Designing an antibody Fv against a DUF3850 domain-containing protein

The target was a DUF3850 domain-containing protein: MEHFLKIQPQYFEEVRNGNKSFEIRKNDRDFKVGDTLYLQEYNPLAQEYTGEVVKREITYITNYAQQENYIVMAIV

The starting Fv, with heavy (HC) and light (LC) chains each numbered sequentially, was: VH: QVQLQESGAGLVKPSETLSLTCGVAGGSVRAHPWSWIRQPPGKGLEWIGEILQDIYTNYNPSLKSRVTISVDTSKSQFSLKLSSVTAADTAVYYCARVDYTDTDSHWFAYWGQGTLVTVSS VL: DIQMTQSPSILSASVGDRVTITCRASQSGKIYVAWYQQKPGKAPTLVIYDTNKLHSGVPSRFSGTESGTEFTLTISSLQPDDFATYYCQQHSNQVFTFGQGTKLEIK

Predicted starting complex, target first:
Amino acid sequence: MEHFLKIQPQYFEEVRNGNKSFEIRKNDRDFKVGDTLYLQEYNPLAQEYTGEVVKREITYITNYAQQENYIVMAIV
Amino acid sequence: QVQLQESGAGLVKPSETLSLTCGVAGGSVRAHPWSWIRQPPGKGLEWIGEILQDIYTNYNPSLKSRVTISVDTSKSQFSLKLSSVTAADTAVYYCARVDYTDTDSHWFAYWGQGTLVTVSS
Amino acid sequence: DIQMTQSPSILSASVGDRVTITCRASQSGKIYVAWYQQKPGKAPTLVIYDTNKLHSGVPSRFSGTESGTEFTLTISSLQPDDFATYYCQQHSNQVFTFGQGTKLEIK
């Protein structure tokens, strides 16, 4: 499965540079290990995409110690 | 305000390739996924496929073997090629911008005006 | 793929009527629907997105609701500008599908 997701610029930069290798999301999309994420950089104040995208693969999912319906996804 | 405009030949011979271009103005072609949708005369809408930059394409399973969608960022355009056409491919062809939510709701907020392509000898 | 079965195919109504158009999904599960209006010779225009959200500039007489596998577009008081063909659309598993359309005609 492949997913388009918005990501704010400050988090986008950390994912792109390799410092942030995870995403925490409400599991609204039935995310699974092996799915692909296309993270589109999006500025919510301007309500605009910047045009930058990173592609990542989900390698692990857990809901341990999370609020209801939230998951942590390891991404590469 | 984003504006979309389809262009290409309006008449295509059977067994040849239908080729269309969508010009994107008032916005960045890199900023959104983009789709092609068609409508045979007097009939309903059929999604053809979508593209995000040069990294993602996905096609309607019923057309996948014949469809290629591509993007040219330098011209602010994306395109459709549909090979081996028959009379069944006669339709108005639309390009559209894809919008979506975190809950995976996807829709087409902006459409081109459409262009009729007739497949005939 | 999820099929969207739209009804009725043709709906005749008068200005001022409350009208409803229904799409039924072929499978259960969480589905989000958009609704489009199309006038002859024109591209479709978005009316409702995300099942029940009104697109910018669309009059508040339009609304979208869901119940189970049924999705409904309602026009609370029909106006002359509302006579058109309406389509529902869903997206799931990376595929978009449309209902077959409802032509809303003047009675």

All structures and effects on binding described here were computed, and none was measured in an experiment.

1. HC Y100R with HC D102Y sharply reduced predicted binding relative to the starting baseline. In CDR-H3, Y100 had lain against target F4, L5, K6 and Q40, while D102 formed a salt bridge with target R25. The variant could not be placed reliably on the target. Putting a charge beside a hydrophobic patch or losing the acid could have been responsible.

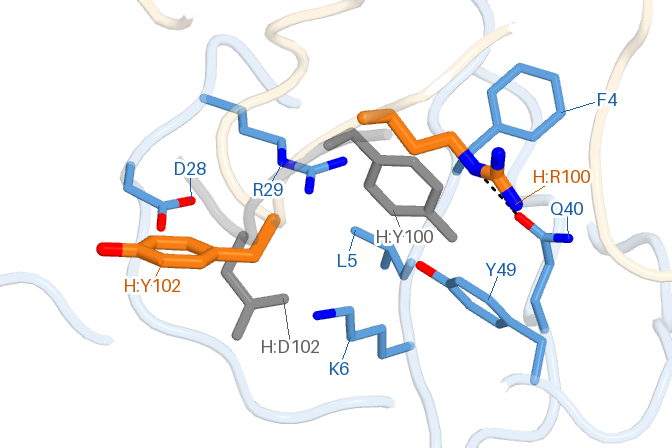
HC Y100R and D102Y, with old side chains in gray, new ones in orange, and target residues including F4, K6, R29 and Q40 in blue. Each close-up shows one of several predicted models, with close polar atoms joined by dashes; a bond that most other predictions lack is treated as absent in the text.

2. HC Y100L with LC N93Q left predicted binding essentially unchanged, and the baseline stayed. Leucine kept the contact with target F4 but gave up the tyrosine's other interactions, and LC Q93 only grazed target M1. This suggested that hydrophobic cover for F4 mattered more than the tyrosine's hydrogen bonds, although new contacts between HC D104 and target H3 may have compensated.

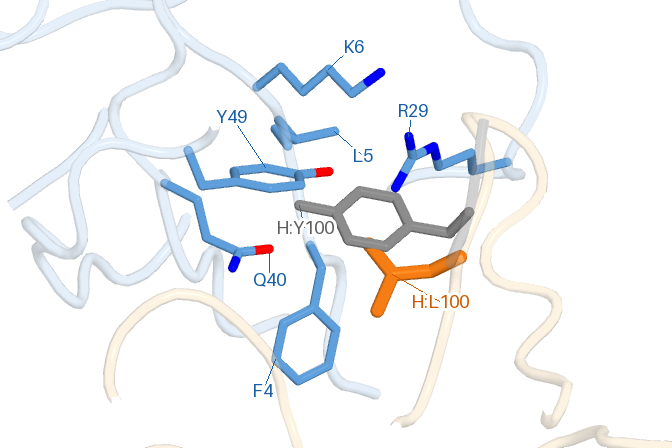
HC Y100L beside target F4, L5, K6, Q40 and Y49.

3. HC P33L improved predicted binding and became the baseline. Both side chains at this CDR-H1 position touched target F4, but leucine may have fitted the ring better or relaxed the loop. Elsewhere, HC Y100 gained a hydrogen bond to target Y49 while losing its backbone bond to target K6, and HC A31 and I55 reached target Y49 and K55, respectively.

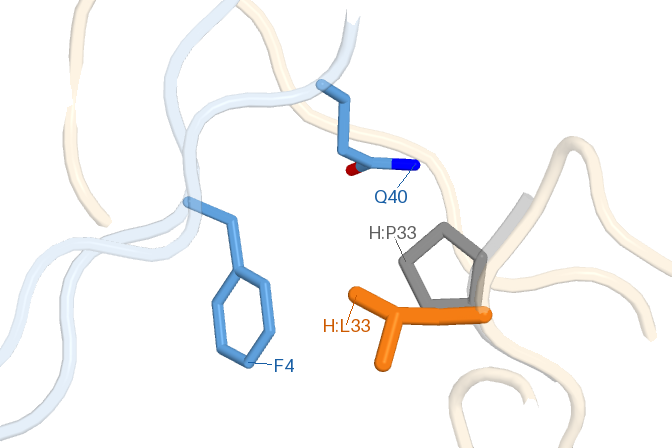
HC P33L with target F4 and Q40.

4. HC D102F came out level in the prediction and was not kept. In this baseline, the aspartate sat near the like-charged target D28. Phenylalanine removed that pairing and made a backbone hydrogen bond to target R29, but HC I55 lost touch with target K55, so gains and losses may have cancelled.

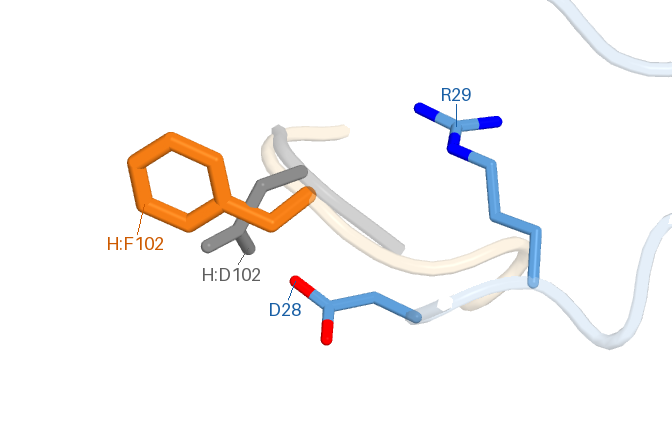
HC D102F near target D28 and R29.

5. HC T103H with LC Q94S made no clear difference to predicted binding, so the baseline stood. Histidine exchanged the threonine's backbone hydrogen bond to target R29 for packing against target D28. In CDR-L3, serine still hydrogen-bonded to target E2 but lacked the glutamine's packing. The separate effects could not be read from this pair.

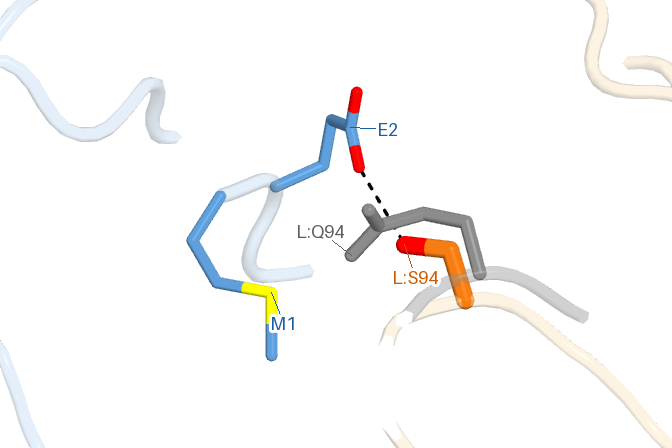
LC Q94S beside target M1 and E2.

6. HC T103Y was disfavored by the calculation. The tyrosine rested on target D28, and the backbone bond to target R29 disappeared. Although CDR-H3 gained contacts with target L5 and K6, HC A31 and Y100 lost interactions with target Y49, and HC I55 with target K55. The large ring may have shifted the binder's seating.

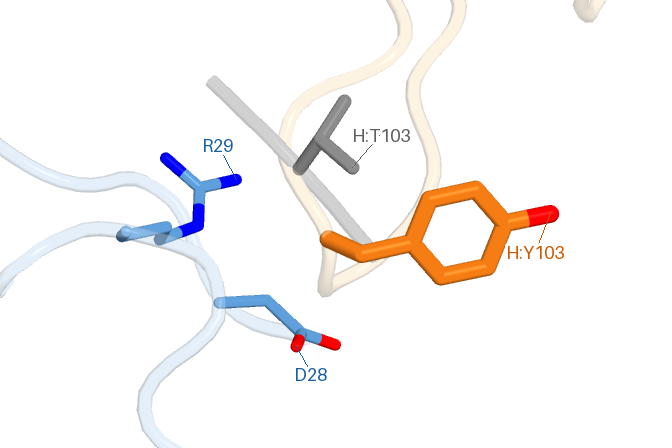
HC T103Y with target D28 and R29.

7. HC L33Y with HC Y56W came out far behind in the prediction. L33 had touched target F4, and Y56 in CDR-H2 had lain across target E2, F4 and Y38. No dependable bound arrangement emerged for the variant. Enlarging both residues around F4 plausibly caused crowding, though either change alone might have sufficed.

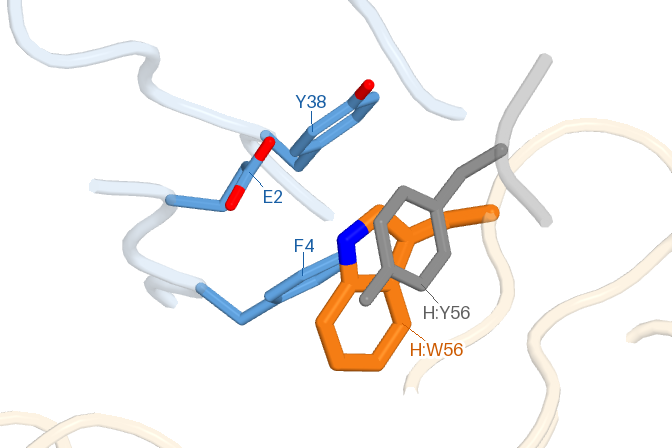
HC Y56W with target E2, F4 and Y38.

8. Combining HC Y100G and HC D102H reduced predicted binding. Glycine gave up the tyrosine's contacts with target F4, L5, Q40 and Y49 and merely brushed target K6, while histidine hardly reached target D28. HC A31 and L52 also lost their hold on target Q40. Stripping side-chain cover from this patch was the likely cost, but it was not tested alone.

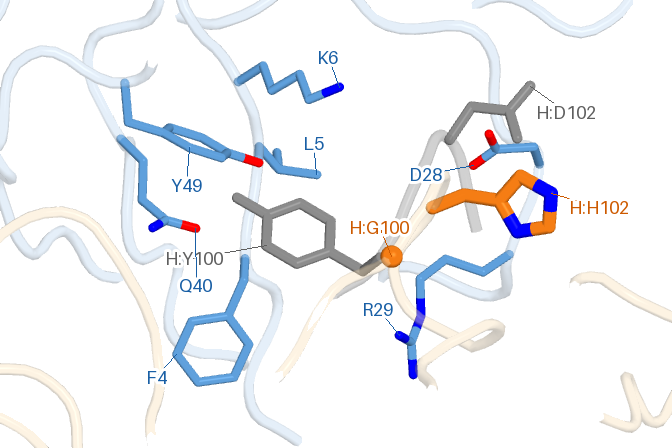
HC Y100G and D102H with target F4, K6, D28, Q40 and Y49.

9. With HC T103W, predicted binding was reduced. Like tyrosine, tryptophan leaned on target D28 in place of the backbone bond to target R29. The contacts of HC A31 with target Y49 and HC I55 with target K55 vanished again, consistent with a bulky ring disturbing the wider interface.

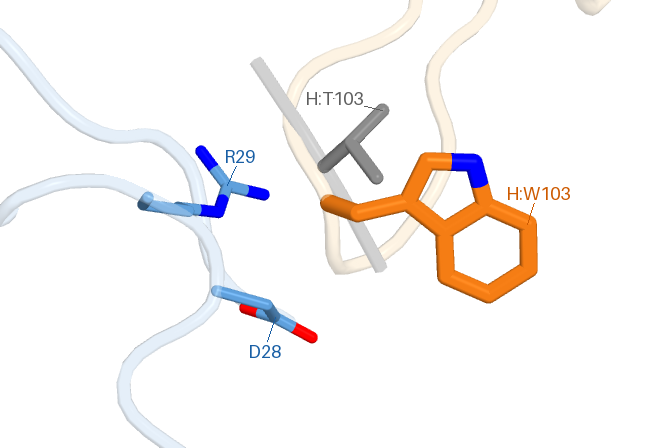
HC T103W near target D28 and R29.

10. HC T101R together with HC T103W came out behind the baseline in the prediction. Arginine kept the backbone hydrogen bond that T101 made to target R29, but its charge found no salt-bridge partner. Tryptophan again sat against target D28. Since T103W alone had been disfavored, the arginine evidently offered no rescue.

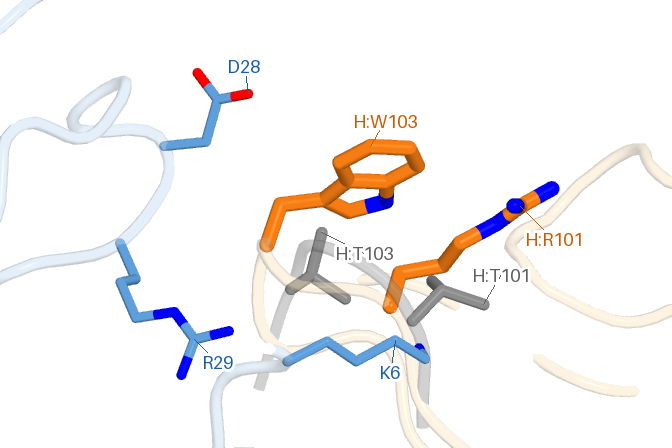
HC T101R and T103W with target K6, D28 and R29.

11. LC N93Y with LC Q94F was strongly disfavored by the calculation. N93 had only skimmed target M1, and tyrosine found no lasting contact. Phenylalanine settled against M1, abandoning the glutamine's packing on target E2 and its hydrogen bond to that residue's backbone. This edge of the site seemed to suit smaller polar residues better than a pair of aromatics.

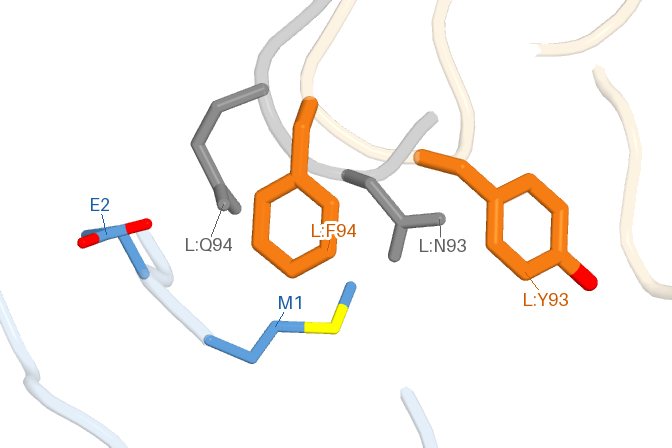
LC N93Y and Q94F beside target M1 and E2.

12. HC T57D with HC W107Y was favored by the calculation, and both changes joined L33 in the baseline. Neither position, in CDR-H2 and CDR-H3 respectively, touched the target consistently before or after. Hydrogen bonds from HC T103 to target R29 and LC Q94 to target E2 were even lost, so the contacts did not explain the gain. An indirect effect on loop shape was possible.

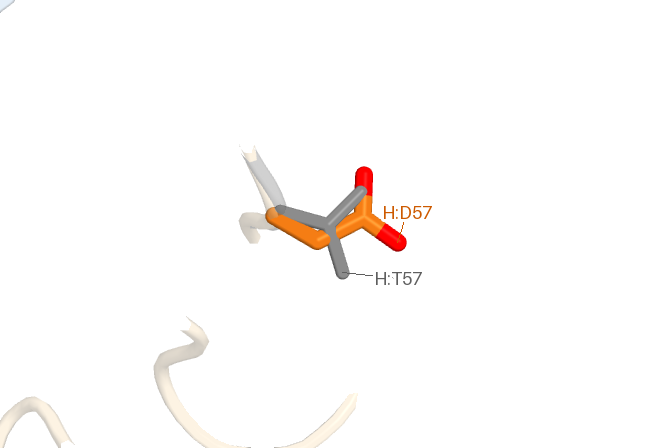
HC T57D, with no target residue close enough to be drawn.

13. HC D104T reduced predicted binding. The aspartate had formed a salt bridge with target R29 and a hydrogen bond with target H3, packing against both. Threonine retained only the packing on R29, which suggested that a carboxylate was valuable between these target residues.

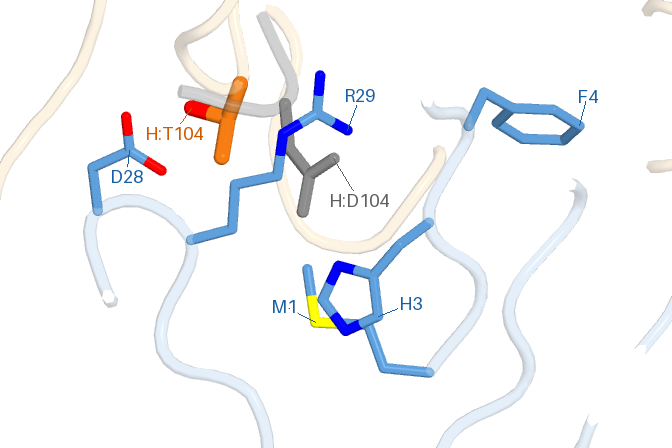
HC D104T with target M1, H3, F4, D28 and R29.

14. HC D102F, tried on the current baseline, came out behind in the prediction. The aspartate had only lightly touched target D28 and R29, and phenylalanine made a backbone hydrogen bond to R29, so the contacts gave no clear cause. Its neutral result in variant 4 may have reflected relief of a charge repulsion that was no longer present.

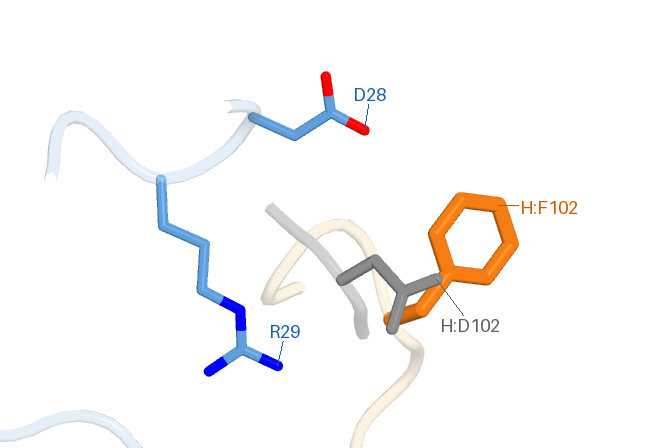
HC D102F beside target D28 and R29.

15. HC D102E left predicted binding about the same and was not adopted. Where aspartate had made only glancing contacts, the longer glutamate reached target R25 for a salt bridge and made a backbone bond to target R29. HC H106 lost its packing on target F4, perhaps offsetting those gains.

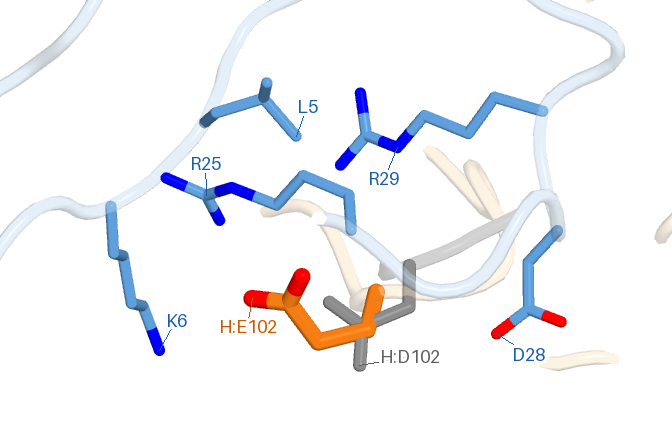
HC D102E with target L5, K6, R25, D28 and R29.

16. HC D102Y was disfavored by the calculation. Tyrosine packed against target D28 and made a backbone bond to target R29, both of which the aspartate had scarcely touched. Alongside the phenylalanine and glutamate results, this suggested that negative charge near target R25 and R29 served this baseline better than added aromatic surface.

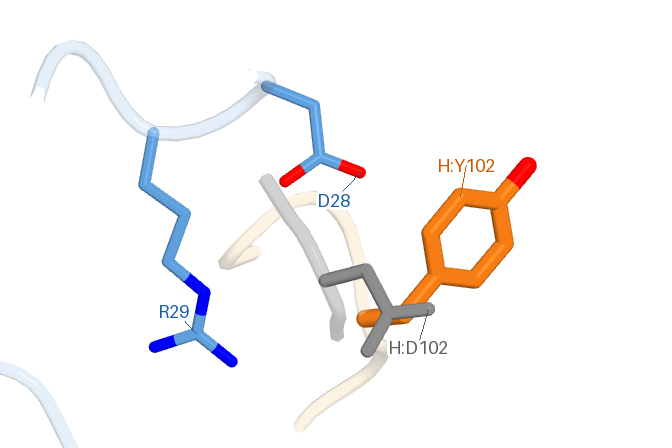
HC D102Y near target D28 and R29.

17. HC T103H, this time alone, came out ahead in the prediction and became the baseline. Histidine, like threonine, made only marginal contact with target D28 and R29, leaving the gain unexplained. The contrast with variant 5 could have come from the accompanying LC Q94S there or from the different baseline.

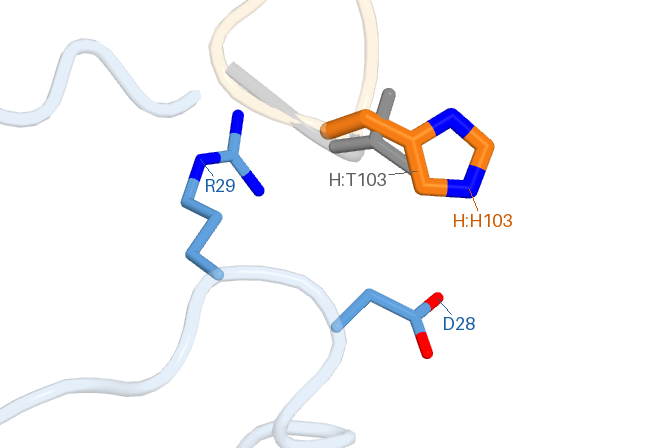
HC T103H beside target D28 and R29.

18. HC H103S reduced predicted binding, so histidine stayed. Serine still brushed target D28 but no longer target R29. HC D104 also lost its interactions with target H3, and HC I55 its contact with target K55, hinting that histidine helped by positioning other parts of the binder.

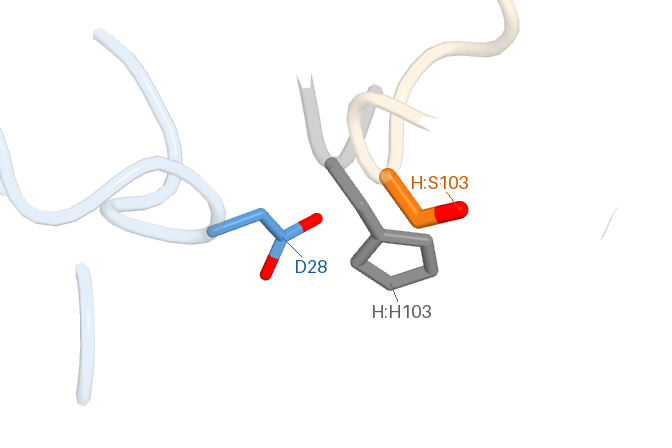
HC H103S with target D28.

The best design was variant 17, which carried HC P33L, T57D, T103H and W107Y and came out far ahead of the start in the prediction: VH: QVQLQESGAGLVKPSETLSLTCGVAGGSVRAHLWSWIRQPPGKGLEWIGEILQDIYDNYNPSLKSRVTISVDTSKSQFSLKLSSVTAADTAVYYCARVDYTDHDSHYFAYWGQGTLVTVSS VL: DIQMTQSPSILSASVGDRVTITCRASQSGKIYVAWYQQKPGKAPTLVIYDTNKLHSGVPSRFSGTESGTEFTLTISSLQPDDFATYYCQQHSNQVFTFGQGTKLEIK

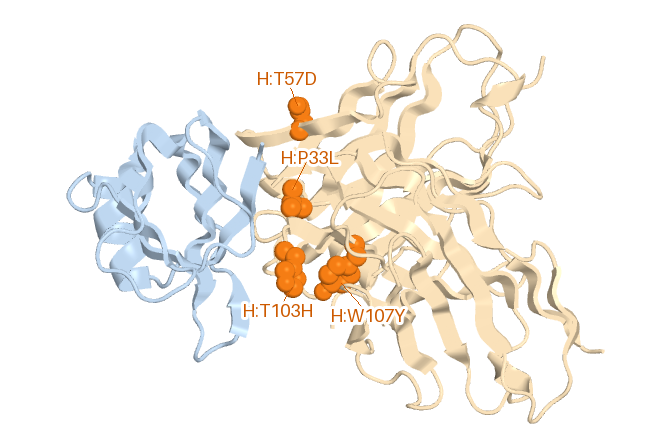
The final complex, with the target in pale blue, the binder in pale orange and side chains that differ from the start as orange spheres.

The predictions favored hydrophobic cover over the target's strands, centered on F4. In the confidently modelled final interface, HC L33, L52, Y56, Y100 and H106 surrounded that ring, while HC I55 lay against target Y38, V53 and K55. Leucine was preferred to proline at HC 33, and HC 100 appeared to need a sizeable hydrophobic side chain such as tyrosine or leucine. Hydrogen bonds from HC R30 and Q53 to target G51, and from HC A31 to target Q40, bordered this patch, though those positions were never varied.

Near the target loop holding D28 and R29, the calculation favored aspartate at HC 104, an acid at HC 102 and histidine at HC 103. It also favored a polar residue at LC 94 facing target E2, and HC D57 and Y107 as a pair, despite their lack of steady contact with the target.

The changes to avoid, according to the predictions, were tyrosine or tryptophan at HC 103, larger aromatics at HC 33 and 56 together, paired aromatics at LC 93 and 94, and probably arginine or glycine at HC 100, each of which was tried only alongside a change at HC 102.